Researcher: This site on the target, an HTH cro/C1-type domain-containing protein, mixes acidic, basic and hydrophobic side chains, so a binder must cover greasy surface without stranding charges away from water. Our binder is an antibody Fv.

Target: MYHRIRDLREDKDLNQEQLAKLLNISQTTYSRYESGKLDIPTQSLIKLADFYSTSVDYLLNLTDHQKPYPRN

Starting design: VH: DVQLQESGPSLVKPSQTLSLTCSVTGDRIRYMKWSWIRKFPGNRLEYMGYVFFGDDTNYNPSLKSRISITRDTSKNQYYLDLNSVTTEDTATYYCANLADNYWGQGTLVTVSA VL: DIVLTQSPATLSVTPGNSVSLSCRASQSVSNRLHWYQQKSHESPRLLIKYASKRESGIPSRFRGRGRGTRFRLSINSVETEDFGMYFCQQRSPNSVTFGGGTKLEIK

Structure prediction before any mutation:
Amino acid sequence: MYHRIRDLREDKDLNQEQLAKLLNISQTTYSRYESGKLDIPTQSLIKLADFYSTSVDYLLNLTDHQKPYPRN
Amino acid sequence: DVQLQESGPSLVKPSQTLSLTCSVTGDRIRYMKWSWIRKFPGNRLEYMGYVFFGDDTNYNPSLKSRISITRDTSKNQYYLDLNSVTTEDTATYYCANLADNYWGQGTLVTVSA
Amino acid sequence: DIVLTQSPATLSVTPGNSVSLSCRASQSVSNRLHWYQQKSHESPRLLIKYASKRESGIPSRFRGRGRGTRFRLSINSVETEDFGMYFCQQRSPNSVTFGGGTKLEIK
Repeated sequence: MYHRIRDLREDKDLNQEQLAKLLNISQTTYSRYESGKLDIPTQSLIKLADFYSTSVDYLLNLTDHQKPYPRN
Repeated sequence: DVQLQESGPSLVKPSQTLSLTCSVTGDRIRYMKWSWIRKFPGNRLEYMGYVFFGDDTNYNPSLKSRISITRDTSKNQYYLDLNSVTTEDTATYYCANLADNYWGQGTLVTVSA
Repeated sequence: DIVLTQSPATLSVTPGNSVSLSCRASQSVSNRLHWYQQKSHESPRLLIKYASKRESGIPSRFRGRGRGTRFRLSINSVETEDFGMYFCQQRSPNSVTFGGGTKLEIK
């Protein structure tokens, strides 16, 4: 369960259909990503981190540091 | 830092179209909801609508027949067109990204003969 | 659509006293109710998000509470800089509305 991904979406005033459009997937697929019923593809995680200006580690609860790390 | 700036005429005649531009710096407008809000002389605020990714829009039902919100991602700008204005459309118009708490400074538009 | 009713329309207060402003929603908005201050010739300033969370840089004398349909903004020990308009706002993916406002003025 990736509650940070849901919290970030709700903080942007987006419903799941709008988030799915940003990722170019169905709303049903996005719902399964957010609930943890389907593993999130790496490319989708990278897109989500970019949309929210954060790191993949933050999205996955591996750190509490929300600002993204520098990238090469 | 993100900055929003409204521009356009300060005086519009009744029955004409009010057209405003919001120029955004410090963030790309492609992905989020970008809104217009207005404040009337009596200090009442009215949400007008937004434009979103894929040029999707959502408008205040009271304005739906007269309003158009569009964007140009290459210029990082979005626009308000309000048709068939009357003196009751005199207000200060703000562009905003409400979720991220970005507001323009506002521009007063007076509708008068 | 959701109607937000603010009361009172005007509140007169002597600096140093405390006030409470009311916002009532026509249907439940859960905690998705936000408070703004607007002074003359300025853009709206976000004070409280999600009913009770102060925005960064907002003094602790501003406090919000409520859930569902009834919300209040409290200002403890009002300062001269606090006079102006106060608006509640609800936001959802499909709807944004503002209350009619409360004018806070010096008594």

Modeller: All structures and outcomes here are computed predictions, untested by experiment. Numbering runs sequentially along each chain rather than by an antibody scheme. Binder residues are marked heavy or light; the rest are the target's.

Researcher: Heavy Lys33 in CDR-H1 hydrogen-bonds to Gln18 and the Asp13 backbone, and light Tyr50 in CDR-L2 to Asp11. Is heavy Lys33Val with light Tyr50Thr expected to increase affinity?

Modeller: No, a decrease is expected, so the starting design stays the baseline. The candidate cannot be placed reliably on the target. Shorter side chains may forfeit those hydrogen bonds, but neither change can be blamed individually.

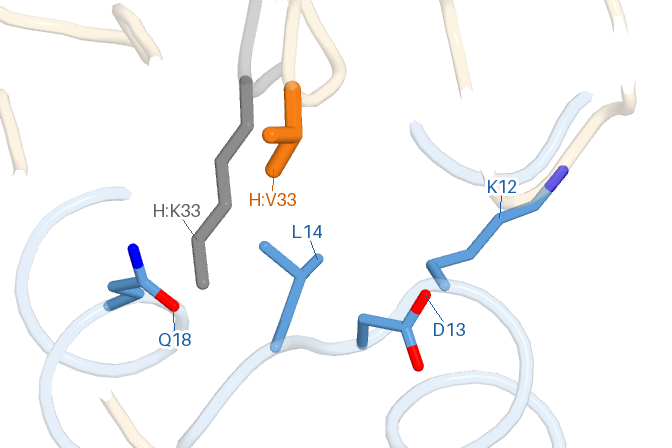
Heavy Lys33Val, with the old side chain gray, the new one orange, and target Lys12, Asp13, Leu14 and Gln18 blue. Each close-up shows one of several predicted models, with close polar atoms joined by dashes; a bond that most other predictions lack is treated as absent in the text.

Researcher: In CDR-L3, light Pro93 rests against Asp13, Leu14 and Asn15, while light Asn94 grazes Asn15. Light Pro93Leu with light Asn94Asp: keep or toss?

Modeller: Either. Predicted binding is about the same, and the baseline stands. Leucine covers the same residues, the aspartate finds no lasting partner, and heavy Ala99 gains contact with Asp13. Another nonpolar residue can apparently replace the proline.

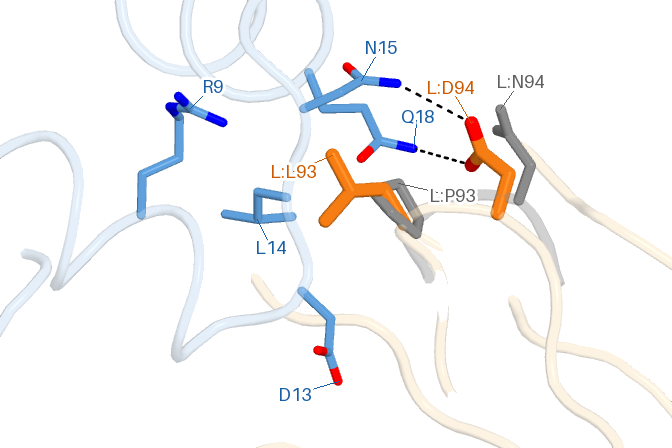
Light Pro93Leu and light Asn94Asp beside target Asp13, Leu14, Asn15 and Gln18.

Researcher: In CDR-H2, heavy Tyr50 hydrogen-bonds to Gln18 and heavy Asp56 forms a salt bridge with Lys21. Would heavy Tyr50Phe with heavy Asp56Glu outcompete the baseline?

Modeller: Yes, it is predicted to, and becomes the new baseline. Phenylalanine only brushes Gln18, but glutamate hydrogen-bonds to it while keeping the salt bridge. Light Asn94 also bonds to Gln18, and heavy Lys33 meets Leu14. Glutamate's extra methylene plausibly lets it serve both partners, though either change could contribute.

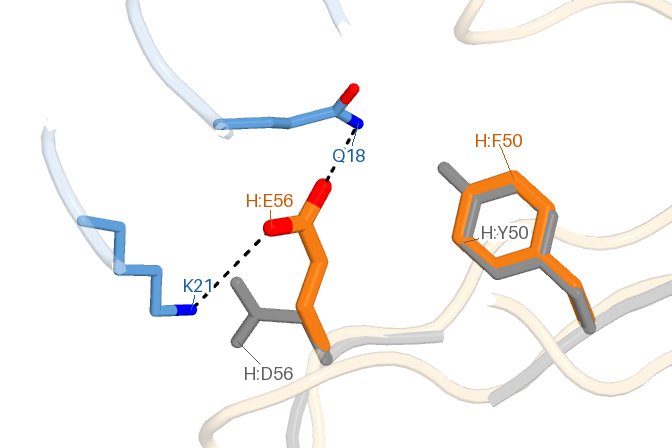
Heavy Asp56Glu and heavy Tyr50Phe beside target Gln18 and Lys21.

Researcher: Heavy Asp100 in CDR-H3 has a salt bridge to Lys12. Does heavy Asp100Leu leave binding increased, decreased or unchanged?

Modeller: Greatly decreased, by prediction. Leucine hardly reaches Lys12 and cannot pair with its charge, so the missing salt bridge is the likely cost.

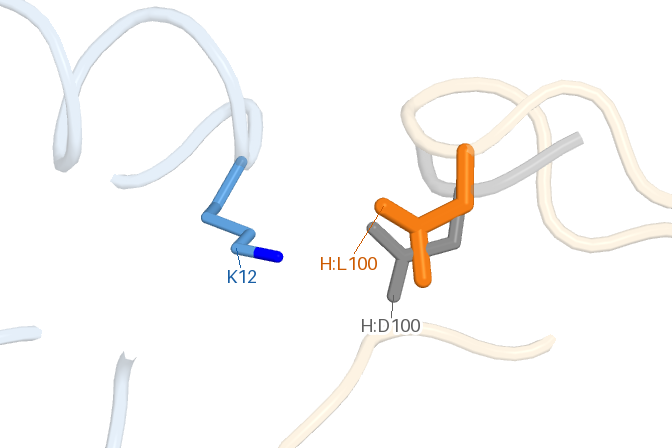
Heavy Asp100Leu beside target Lys12.

Researcher: Heavy Glu56 engages both Gln18 and Lys21. Is heavy Glu56Gln expected to raise affinity?

Modeller: No, a large drop is expected. Glutamine makes neither bond and merely skims Lys21. Elsewhere, heavy Phe52 loses Leu22, heavy Phe53 loses Lys21 and light Tyr50 loses Asp11, while heavy Tyr31 gains a hydrogen bond to Asp50 and heavy Phe52 meets Phe51. Since the amide is about the acid's size, the charge probably holds this loop in position.

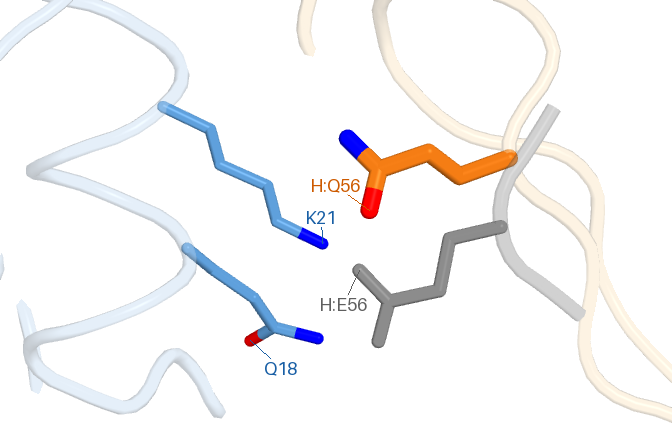
Heavy Glu56Gln beside target Gln18 and Lys21.

Researcher: Heavy Met32 in CDR-H1 lies against Lys12 and Phe51; light Ser92 in CDR-L3 has no consistent contact. Keep or toss heavy Met32Lys with light Ser92Lys?

Modeller: Keep; predicted binding improves, and both join the baseline. Their own contacts don't explain it: heavy Lys32 sits near the likewise positive Lys12, and light Lys92 has no stable partner. Light Arg32 in CDR-L1 gains a salt bridge to Glu10, so the benefit may be indirect.

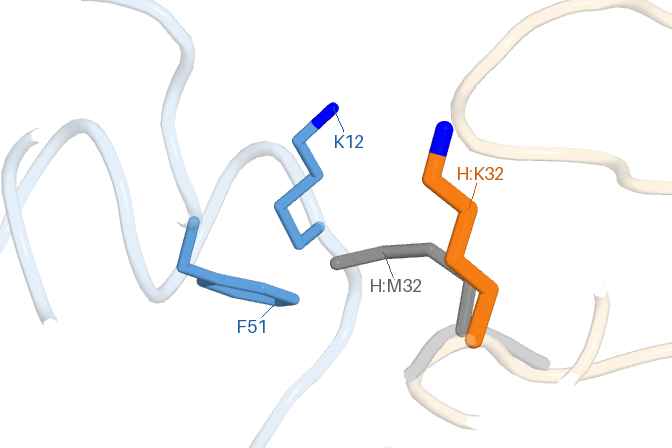
Heavy Met32Lys beside target Lys12 and Phe51.

Researcher: Heavy Glu56 bonds to Gln18 and Lys21, and light Pro93 covers Asp13 through Asn15. Would heavy Glu56Trp with light Pro93Lys beat the baseline?

Modeller: No, it is predicted to lose badly. Tryptophan lies against Glu17, Gln18 and Lys21 without the polar bonds, and lysine gives up the proline's packing. Added bulk seems a poor substitute, though both changes may hurt.

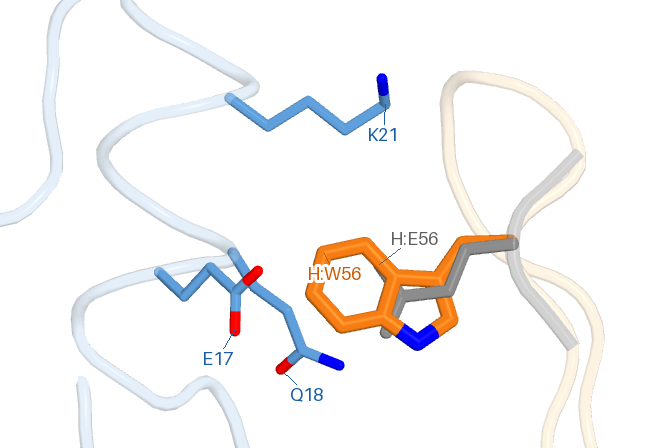
Heavy Glu56Trp beside target Glu17, Gln18 and Lys21.

Researcher: In CDR-H2, heavy Phe52 presses on Leu14, Gln18 and Leu22, and heavy Phe53 on Lys21 and Leu22. How would you classify binding after heavy Phe52Leu with heavy Phe53Leu?

Modeller: Sharply decreased, as modelled. Heavy Leu53 keeps its partners, but heavy Leu52 misses Leu22, and heavy Lys33 loses Leu14 and Gln18. Light Arg32 trades its Glu10 salt bridge for a backbone hydrogen bond. The rings probably fill space that leucines cannot, supporting neighbouring contacts.

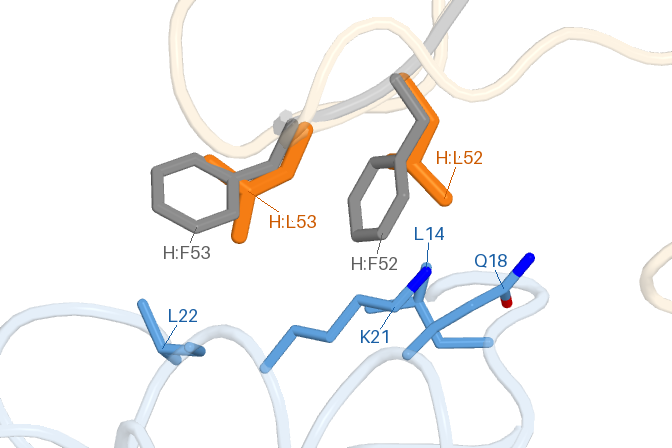
Heavy Phe52Leu and heavy Phe53Leu beside target Leu14, Gln18, Lys21 and Leu22.

Researcher: Is heavy Phe52Thr alone, replacing the ring over Leu14, Gln18 and Leu22, expected to increase affinity?

Modeller: No, a large decrease is expected. No dependable arrangement emerges, so the new contacts are unknown. Small, polar threonine presumably cannot cover the target's leucines.

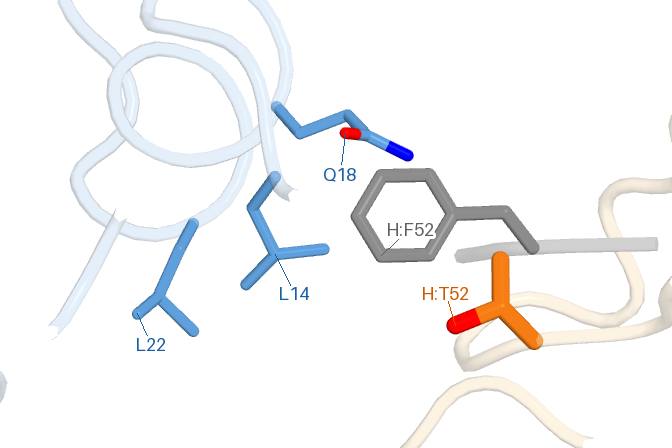
Heavy Phe52Thr beside target Leu14, Gln18 and Leu22.

Researcher: Heavy Glu56 spans Gln18 and Lys21, while light Lys92 holds nothing steadily. Heavy Glu56Asp with light Lys92Asn: keep or toss?

Modeller: Toss; predicted binding worsens. Aspartate retains the Lys21 salt bridge but drops the Gln18 bond, and asparagine remains unengaged. That fits a need for glutamate's reach, although removing the light-chain charge could also matter.

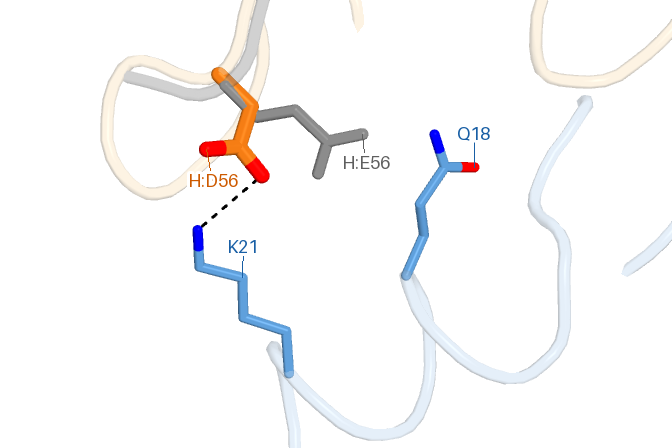
Heavy Glu56Asp beside target Gln18 and Lys21.

Researcher: Heavy Tyr31 in CDR-H1 leans on Leu22 and Phe51, and heavy Glu56 still holds Gln18 and Lys21. Would heavy Tyr31Trp with heavy Glu56Arg outcompete the baseline?

Modeller: No, it is expected to lose by a wide margin. Its placement is too uncertain to read contacts from. Arginine would plausibly repel Lys21, and the tryptophan's effect cannot be separated out.

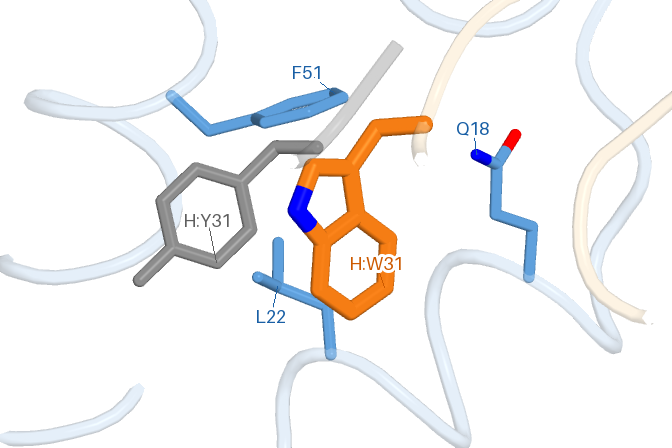
Heavy Tyr31Trp beside target Gln18, Leu22 and Phe51.

Researcher: With heavy Tyr31 on Leu22 and Phe51, and light Pro93 on Asp13 through Asn15, classify the effect of heavy Tyr31Leu plus light Pro93Asn.

Modeller: Predicted binding is decreased. Leucine preserves the tyrosine's contacts, whereas asparagine lets go of the target loop. That points toward the light-chain change without proving it responsible.

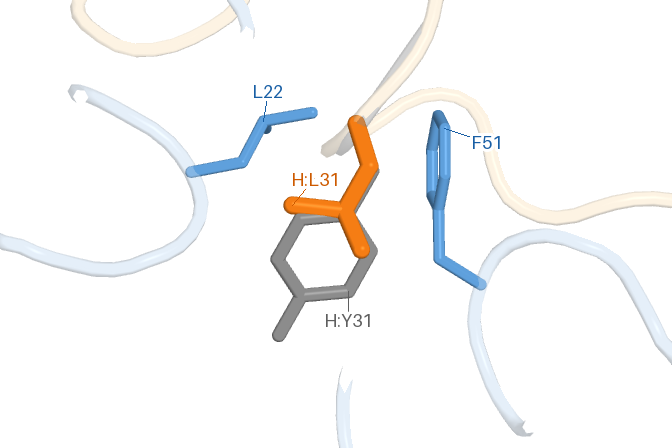
Heavy Tyr31Leu beside target Leu22 and Phe51.

Researcher: Light Asn94 hydrogen-bonds to Gln18 in the baseline. Should we expect higher affinity from light Asn94Tyr?

Modeller: No, lower affinity is expected. Tyrosine bonds to Gln18 and lies against it, but heavy Lys33 loses its own bond there. The ring may crowd a partner that several side chains share.

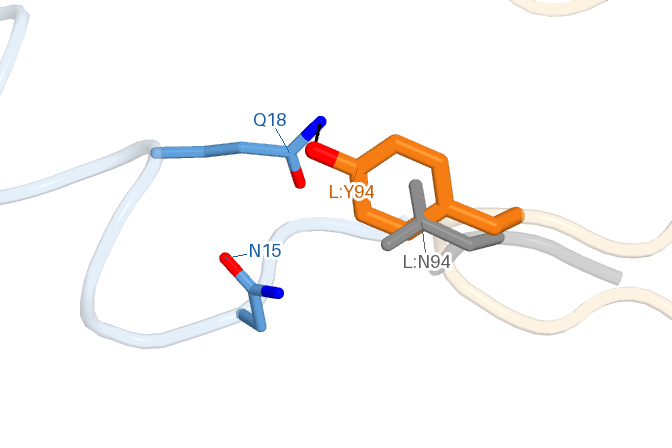
Light Asn94Tyr beside target Asn15 and Gln18.

Researcher: Heavy Tyr31Gln replaces the ring touching Leu22 and Phe51. Keep or toss?

Modeller: Either; computed binding is essentially unaffected, so the baseline retains tyrosine. Glutamine touches the same residues, suggesting this contact needs no aromatic ring.

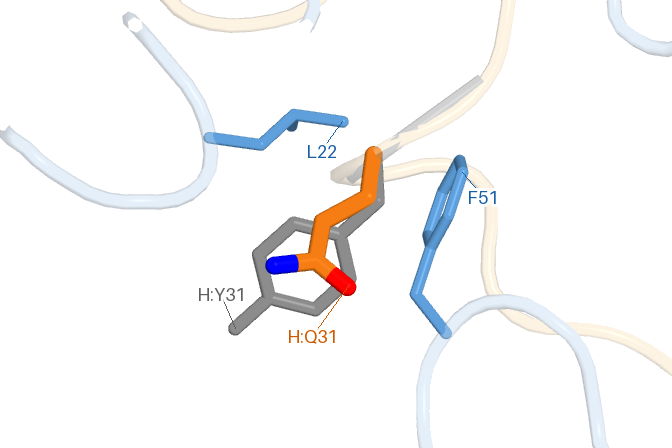
Heavy Tyr31Gln beside target Leu22 and Phe51.

Researcher: Light Tyr50 now hydrogen-bonds to Asp11 and the Glu10 backbone. Would light Tyr50Asn outcompete the baseline?

Modeller: Yes, it is predicted to, and the change is kept. Asparagine retains only the Asp11 bond, so its contacts don't explain the gain. A compact polar side chain may simply fit more easily beside these acids.

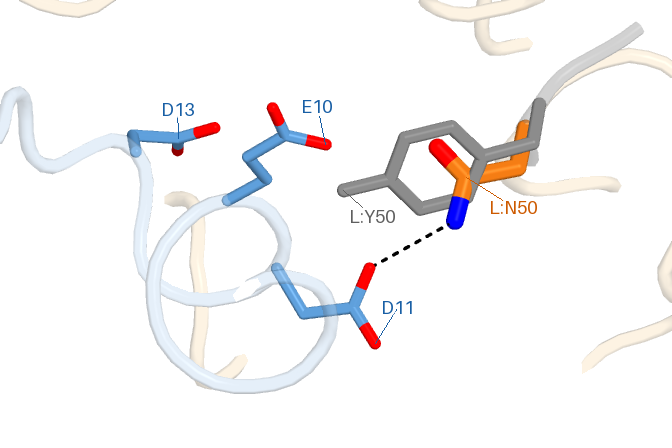
Light Tyr50Asn beside target Glu10, Asp11 and Asp13.

Researcher: Which design is best overall?

Modeller: The one carrying heavy Met32Lys, heavy Tyr50Phe, heavy Asp56Glu, light Tyr50Asn and light Ser92Lys. It is predicted to bind far better than the start, with a confidently modelled interface.

Final design: VH: DVQLQESGPSLVKPSQTLSLTCSVTGDRIRYKKWSWIRKFPGNRLEYMGFVFFGDETNYNPSLKSRISITRDTSKNQYYLDLNSVTTEDTATYYCANLADNYWGQGTLVTVSA VL: DIVLTQSPATLSVTPGNSVSLSCRASQSVSNRLHWYQQKSHESPRLLIKNASKRESGIPSRFRGRGRGTRFRLSINSVETEDFGMYFCQQRKPNSVTFGGGTKLEIK

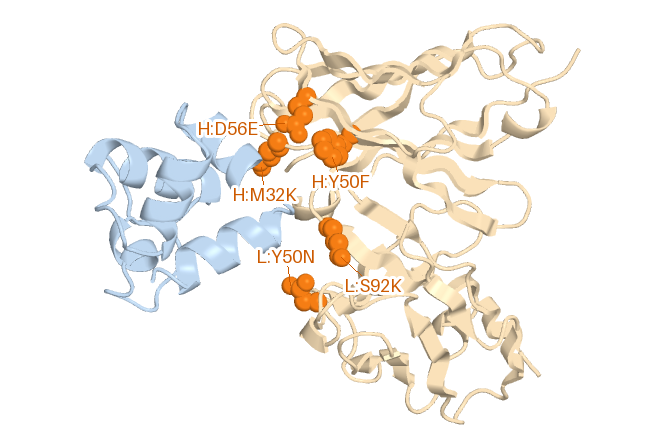
The final complex, with the target pale blue, the binder pale orange, and side chains that differ from the start as orange spheres.

Researcher: What does this target want from a binder?

Modeller: The predictions favor acids facing its lysines and an aromatic ring over its leucines: heavy Asp100 at Lys12, heavy Glu56 reaching Lys21 and Gln18, and heavy Phe52 across Leu14 and Leu22. Single changes support each of these, and also favor asparagine over tyrosine at light 50, facing Asp11, and light 94, facing Gln18.

Around them, heavy Lys33 bonds to Gln18 and the Asp13 backbone, heavy Phe53 covers Lys21 and Leu22, light Arg32 pairs with Asp11, and light Arg91 with Asp13, though their individual worth is unresolved. Light 93 appears to prefer a nonpolar residue, while heavy 31 tolerates glutamine. The predictions argue against neutralizing either acid, shrinking heavy Phe52, or adding bulk around Gln18 at the expense of its hydrogen bonds.